# Designing a minibinder for Rickettsia bellii RBE_1331

The target is the uncharacterized Rickettsia bellii protein RBE_1331.

Target sequence: DLEYVDDDIYNYNGSSNINGCREVYDPYEKFNRKIFAFNSVLDYIFLRPLAVGYKNLTNDYMKARVNSFVGNIDMPLTAVNYGLQLNYDKTMKSVWRFIINTTLGIGGLFDVAGKVGLSSDRQTFGNTLAHYGVGPGPYLVLPIIGSTNARDMTDPIFTNYALNPLMYYTHKDFELSVLAVSKINDRYNVLSFSDYVMKNSLDPYATIRSALHQAREASVQYPKNFKCPKPKNVNSN

Starting binder: SKHIARKLQGLIKFAKDNTTNEEARAYLKELQKRDAAKFSMEEILMILGIVVEANMEGDNEDELLQVVVNVYDEEDEDANK

The predicted pose of the binder on its target:
Amino acid sequence: DLEYVDDDIYNYNGSSNINGCREVYDPYEKFNRKIFAFNSVLDYIFLRPLAVGYKNLTNDYMKARVNSFVGNIDMPLTAVNYGLQLNYDKTMKSVWRFIINTTLGIGGLFDVAGKVGLSSDRQTFGNTLAHYGVGPGPYLVLPIIGSTNARDMTDPIFTNYALNPLMYYTHKDFELSVLAVSKINDRYNVLSFSDYVMKNSLDPYATIRSALHQAREASVQYPKNFKCPKPKNVNSN
Amino acid sequence: SKHIARKLQGLIKFAKDNTTNEEARAYLKELQKRDAAKFSMEEILMILGIVVEANMEGDNEDELLQVVVNVYDEEDEDANK
Repeated sequence: DLEYVDDDIYNYNGSSNINGCREVYDPYEKFNRKIFAFNSVLDYIFLRPLAVGYKNLTNDYMKARVNSFVGNIDMPLTAVNYGLQLNYDKTMKSVWRFIINTTLGIGGLFDVAGKVGLSSDRQTFGNTLAHYGVGPGPYLVLPIIGSTNARDMTDPIFTNYALNPLMYYTHKDFELSVLAVSKINDRYNVLSFSDYVMKNSLDPYATIRSALHQAREASVQYPKNFKCPKPKNVNSN
Repeated sequence: SKHIARKLQGLIKFAKDNTTNEEARAYLKELQKRDAAKFSMEEILMILGIVVEANMEGDNEDELLQVVVNVYDEEDEDANK
């Protein structure tokens, strides 16, 4: 358990960037470390080589086109989640980003909406749950899927149920191809960071746990009265 | 590639040293004699299965991760040449 932590972090409703919970709650650390180690084996044998291949076979222009395409595929999910958060401004921006980039951006390969100022950050169901006051819960490393927490492990379940009617009308080979491209692209985007951590960190598990927790908490917005759970005090005599 | 071969050699050693199943250990001893670049996908998956079991049964939750970290360190040394 962690020792004493600082004061609770307050959500601020006047900003889209609310400070999240500072401390990570990792009660299953021994188990998570074992799963993390195995996921690292699978990553190094299978996923990392694909990402390195992608890095070396494409130039910056191609990488930008793929990033734009992957981001555009996320916009319908983002629009649904902003809608559930009652953020109508970002909902409409997400809808229009998708329409504009799919048509004028040739399926999303070109980010035309970004050039006219339609900004929208990716939103998942975890973001929606946080909006309604659900904290991250225990840190979990899932086999193959990777590092998550109890709140955010609902994200793939929600995506499957919310977008399943759309996927019902598309060919499975196309769905798998898009998933593969998205996963390789995502892995490439963190390639430099992950390599640095694995090569230089005294404890890569803890470093990645902290980095992912901080990144995830920076992306969520809690209600004004939300209080982060305090970790157990190691000096609880 | 050669990074995969190095990882397989390290994984075989890890699994051989940490498994309690003598049948698995004998299987791994035979594979250790061969060139890792020539393992079939079925053989790779079998190695990974033994690794998972040894990792989950072991007392040292960080030992397997260190095997992976060591491969990253060897990669740096190769790149500097």

All structures and binding effects here come from computation, not measurement.

## Helix 3 and the target's Lys34 to Phe46 stretch

Step 1 changes the binder's leucine 48 to alanine, asparagine 55 to valine and asparagine 70 to aspartate. Leu48 rests on target Phe46, Asn55 hydrogen-bonds to the backbone of target Lys34, and Asn70 has no lasting contact. Do these mutations weaken or strengthen predicted binding?

Prediction: They weaken it greatly. Ala48 only grazes target Phe38, Val55 stays against Lys34, and Asp70 finds no partner. Losing nonpolar contact with Phe46 is a plausible cause, though it is not tested alone. The starting binder remains the template, the best design so far on which each step builds.

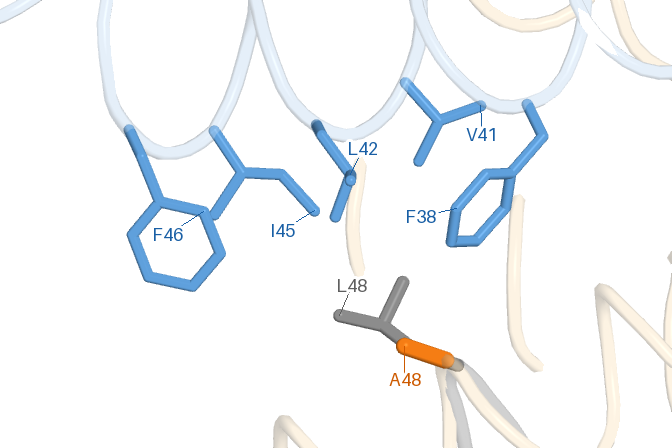
Leucine 48 to alanine near target Phe38 and Phe46, with the old side chain gray, the new one orange and target residues blue. Here and below, any dashes link polar atoms that lie close in one sampled model; the text counts only contacts that most of the models share.

Step 2 changes valine 52 to phenylalanine and lysine 81 to glutamine. Val52 touches target Phe38, while the terminal Lys81 has no regular partner. How would this pair change engagement with the target?

Prediction: Engagement strengthens slightly, and the template takes both mutations. Phe52 still meets Phe38 and Gln81 stays free, so the pairing of two aromatic rings is the likelier explanation.

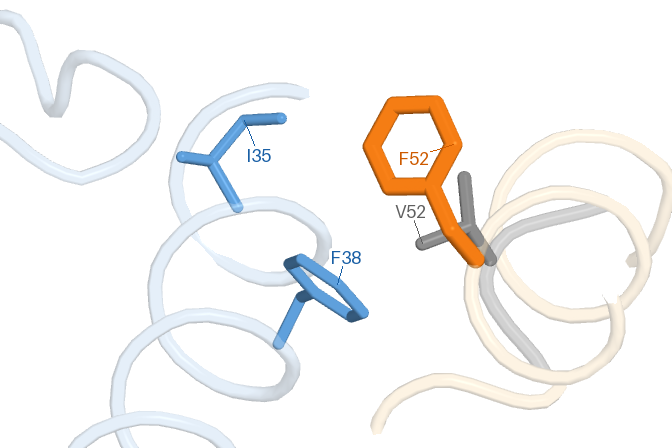
Valine 52 to phenylalanine beside target Ile35 and Phe38.

Step 3 changes asparagine 55 to valine and aspartate 76 to glutamate. Asn55 hydrogen-bonds with target Lys34 through both side chain and backbone, and Asp76, in helix 4, forms a salt bridge with target Lys199. Does complementarity improve?

Prediction: Yes, modelled binding improves slightly, and both mutations are kept. Val55 retains the backbone bond and packing with Lys34, Glu76 loses the salt bridge, and binder Leu48 and Phe52 reach target Leu42 and Ile35, respectively. That added packing may outweigh the lost polar bonds. Val55 now looks an unlikely cause of the decline in step 1.

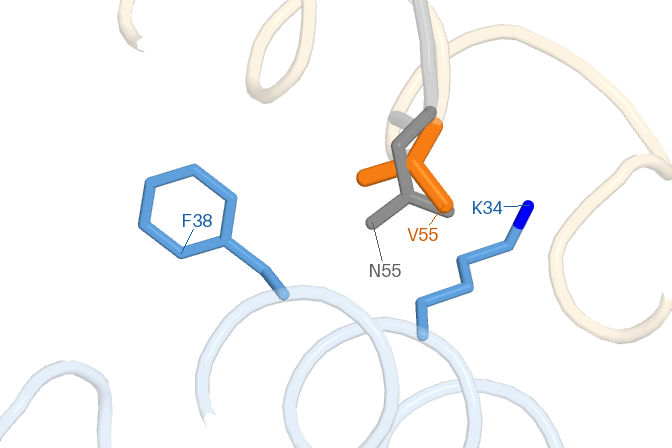
Asparagine 55 to valine beside target Lys34 and Phe38.

Step 4 changes valine 55 to tyrosine and valine 68 to glutamine. Val55 lies against target Lys34, and Val68, in helix 4, against target Ser40 and Val41. How does this variant fare against the template?

Prediction: It fares far worse. The binder shifts, with Tyr55 reaching target Phe38 and Gln68 leaving Ser40 and Val41 for target Tyr44. A polar amide may suit valine's snug site poorly, although the bulky tyrosine could also drive the shift.

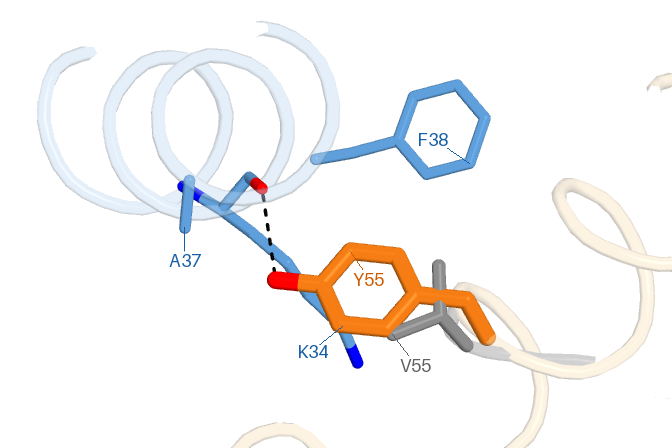
Valine 55 to tyrosine near target Lys34 and Phe38, with the old binder laid onto the new pose.

## Helices 1 and 4 around target Tyr44 and Met198

Step 5 changes leucine 65 to methionine, valine 69 to glutamine and valine 71 to serine, all in helix 4. Leu65 contacts target Phe36, Ala37 and Pro204, Val69 brushes target Met198, and Val71 leans on target Tyr44. Should you expect a boost in binding?

Prediction: Yes, a slight boost is likely, and all three enter the template. Met65 adds Met198 to leucine's contacts, Gln69 touches Pro204 and hydrogen-bonds to the target backbone at Met198 and Ser201, and Ser71 stays on Tyr44. The longer side chains may cover this patch better, but no single mutation can be credited.

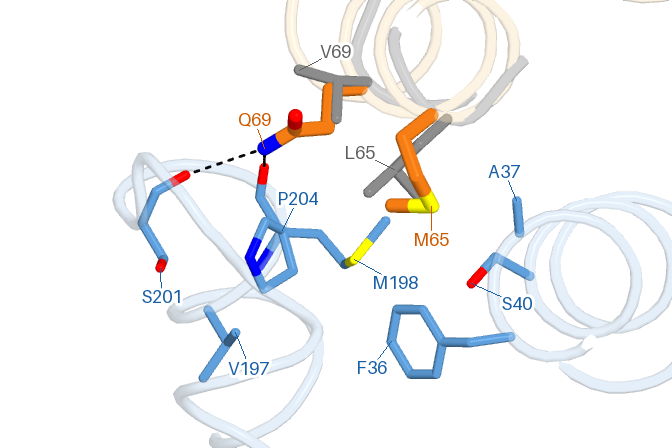
Leucine 65 to methionine and valine 69 to glutamine near target Phe36, Met198, Ser201 and Pro204.

Step 6 changes lysine 7 to phenylalanine in helix 1, where Lys7 lies along target Tyr44. Does this weaken or strengthen predicted binding?

Prediction: It strengthens it slightly, and the mutation is kept. Phe7 contacts target Val41, Tyr44 and Ile45, a largely nonpolar surface that probably suits a ring better than a charged chain.

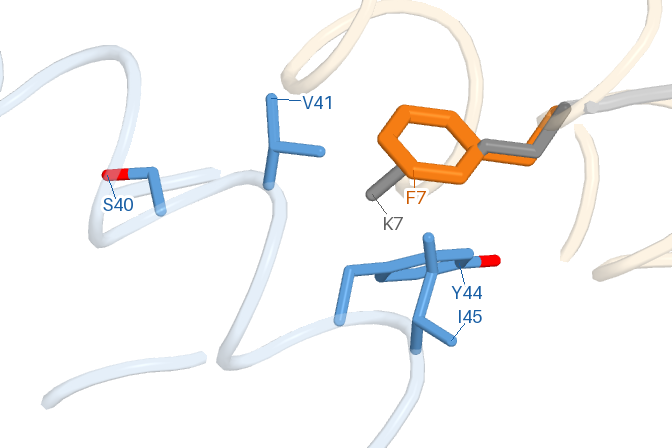
Lysine 7 to phenylalanine beside target Val41, Tyr44 and Ile45.

Step 7 changes valine 68 to isoleucine. Val68 sits among target Ser40, Val41 and Met198. How would the extra carbon change engagement?

Prediction: Engagement is about unchanged, so the template stands. Ile68 keeps Ser40 and Val41 but loses Met198, suggesting that either branched, nonpolar side chain can serve here.

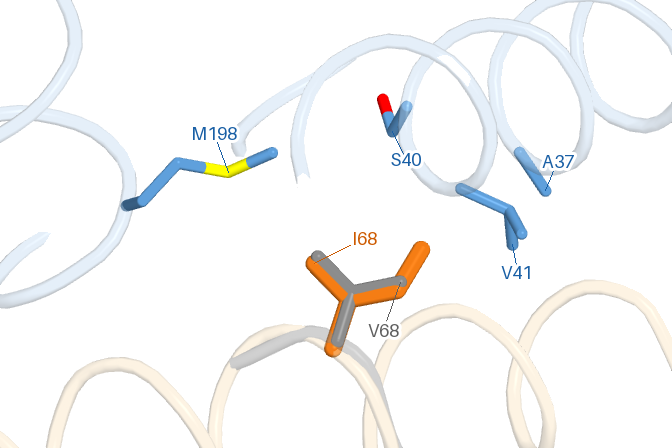
Valine 68 to isoleucine among target Ser40, Val41 and Met198.

Step 8 changes phenylalanine 7 to leucine, replacing the ring that spans target Val41, Tyr44 and Ile45. Does the fit improve?

Prediction: No, modelled binding is about the same, and Phe7 stays. Leu7 holds Tyr44 and Ile45 without Val41, so nonpolar character may matter more here than aromaticity.

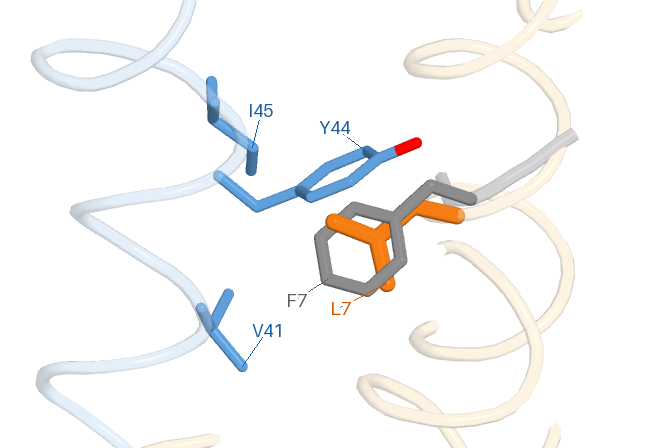
Phenylalanine 7 to leucine beside target Val41, Tyr44 and Ile45.

Step 9 changes phenylalanine 52 to tyrosine and glutamine 69 to aspartate. Phe52 meets target Phe38, while Gln69 touches target Pro204 and bonds to the backbone of Met198 and Ser201. How does this variant compare with the template?

Prediction: It fares about equally and is not kept. Tyr52 preserves the ring contact, whereas the shorter Asp69 only skims Met198 and Pro204. Glutamine's hydrogen bonds may therefore contribute little.

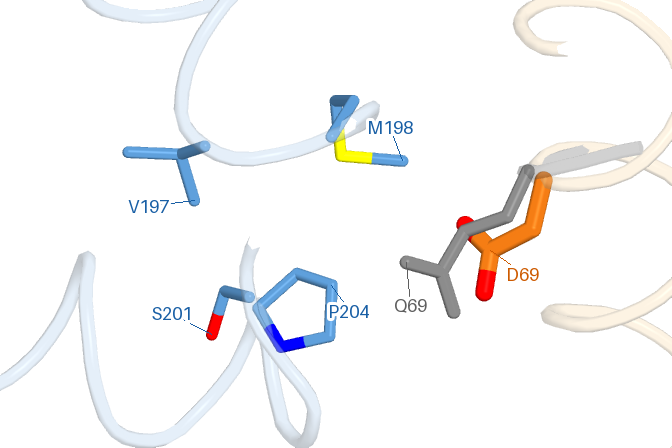
Glutamine 69 to aspartate near target Met198, Ser201 and Pro204.

Step 10 changes only glutamine 69 to methionine, removing the amide that bonds to target Met198 and Ser201. Should you expect stronger binding?

Prediction: No, expect little change, and the template keeps Gln69. Met69 rests on target Pro204 without those hydrogen bonds, again suggesting that they are dispensable.

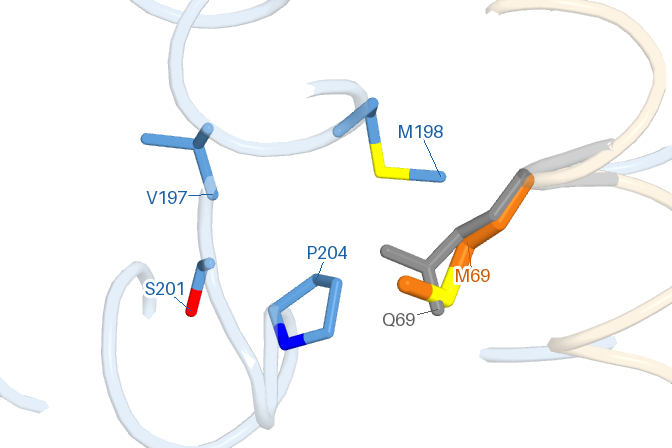
Glutamine 69 to methionine near target Met198, Ser201 and Pro204.

## The nonpolar center and its charged borders

Step 11 changes phenylalanine 7 to lysine, valine 51 to lysine and aspartate 73 to tyrosine. Phe7 covers target Val41, Tyr44 and Ile45, while Val51 and Asp73 lightly touch target Phe38 and Lys199, respectively. Does predicted binding weaken or strengthen?

Prediction: It weakens greatly, and the template stands. Lys7 gives up Val41, Lys51 presses against it, and Tyr73 meets Lys199. The exchange at position 7 has only a slight effect in step 6, so a further cost is likely, perhaps from placing Lys51's charge beside nonpolar Val41.

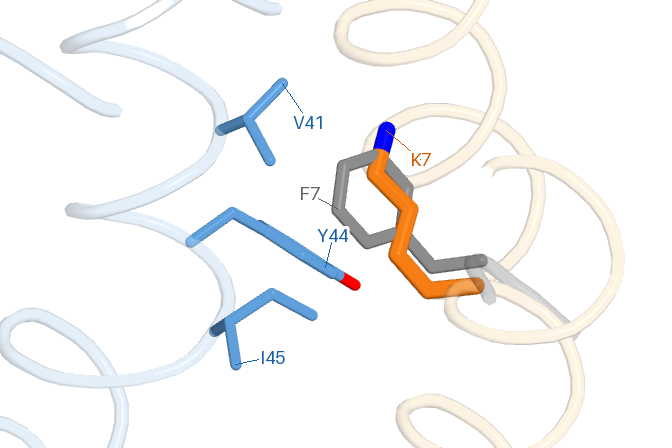
Phenylalanine 7 to lysine beside target Val41, Tyr44 and Ile45.

Step 12 changes aspartate 59 to tyrosine, glutamate 61 to aspartate and tyrosine 72 to aspartate. Asp59, in a loop, forms a salt bridge with target Lys30, and Glu61 pairs with both Lys30 and Lys34. Tyr72 nestles among target Tyr44, Arg48, Asp195, Met198 and Lys199. How would engagement change?

Prediction: It weakens sharply, and nothing is kept. Tyr59 has no lasting contact, Asp61 touches Lys34 without a salt bridge, and Asp72 scarcely reaches Tyr44 and Met198. Both the lost charge pairs and the vacated aromatic site could contribute.

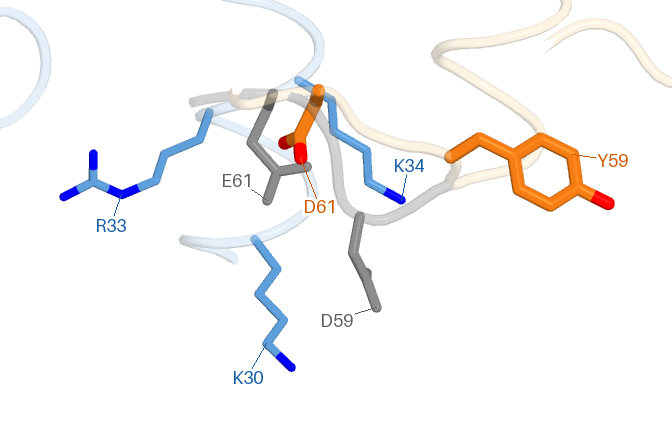
Glutamate 61 to aspartate and aspartate 59 to tyrosine near target Lys30, Arg33 and Lys34.

Step 13 changes glycine 58 to glutamine, glutamine 69 to tyrosine and serine 71 to tyrosine. The backbone of loop residue Gly58 bonds to target Lys34, Gln69 bonds to target Met198 and Ser201, and Ser71 touches target Tyr44. Does complementarity improve?

Prediction: No, modelled binding worsens, and the template is unchanged. Gln58 keeps the backbone bond, Tyr69 lies on target Met198 and Pro204, and Tyr71 stays on Tyr44. Binder Glu61 loses target Lys30, and binder Met65 loses Met198. Added bulk may disturb these neighbors, but the contacts single out no cause.

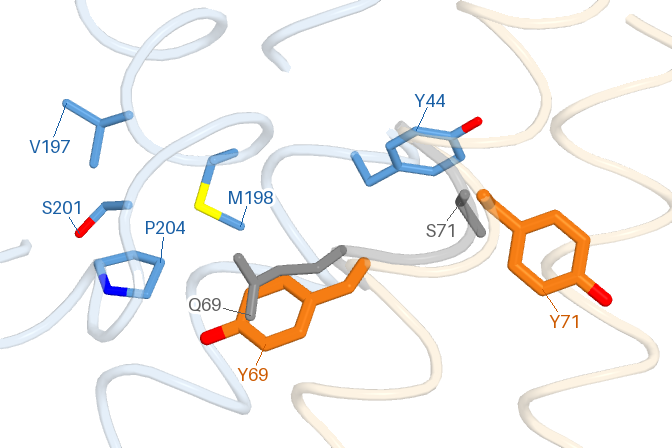
Glutamine 69 to tyrosine and serine 71 to tyrosine near target Tyr44, Met198 and Pro204.

Step 14 changes histidine 3 to leucine and valine 55 to glutamine. His3, in helix 1, grazes target Tyr44, and Val55 sits against target Lys34. How does this variant fare?

Prediction: It fares about as well as the template and is not adopted. Leu3 remains marginal, while Gln55 adds a hydrogen bond to the Lys34 backbone. Binder Met56 loses target Phe31 and Ile35, which may offset any gain.

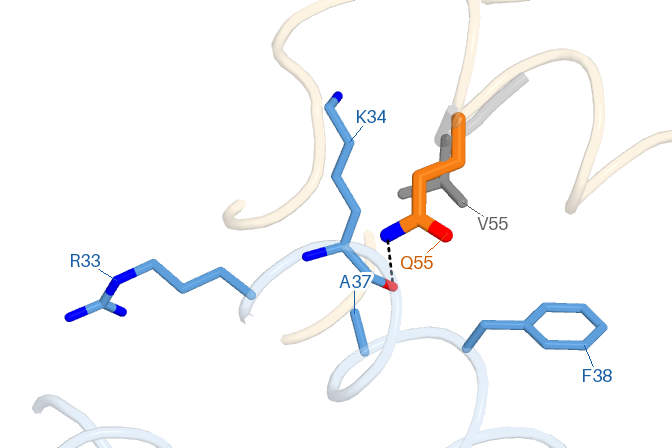
Valine 55 to glutamine beside target Lys34 and Phe38.

## The whole interface

The best design overall is the template from step 6, which also carries the mutations of steps 2, 3 and 5. It is predicted to bind far better than the starting binder, with a confidently modelled interface.

Final binder: SKHIARFLQGLIKFAKDNTTNEEARAYLKELQKRDAAKFSMEEILMILGIVFEAVMEGDNEDELMQVVQNSYDEEEEDANQ

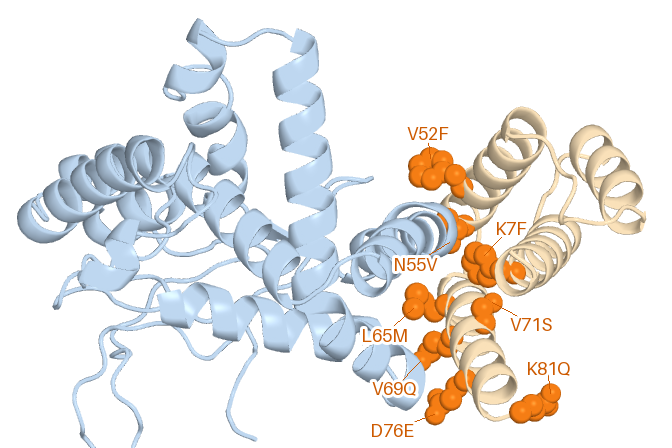
The final complex, with the target pale blue, the binder pale orange and side chains that differ from the start as orange spheres.

The predictions favor a nonpolar binder face along the target's Phe31 to Phe46 stretch: phenylalanine or leucine at 7, leucine at 48, an aromatic ring at 52, and valine or isoleucine at 68, supported by Met56, Leu64 and Met65. At the borders, they favor keeping binder Asp59 and Glu61 near target Lys30 and Lys34, and binder Tyr72 between target Tyr44 and Met198, although these three are tested only together.

Binder positions 55 and 69 accept both polar and nonpolar side chains, and extra hydrogen bonds there bring no clear predicted benefit. Judging from combined mutations, the changes to avoid are shrinking 48 or 72, placing a charge at 51 or a polar group at 68, and crowding 55, 69 and 71 with tyrosines.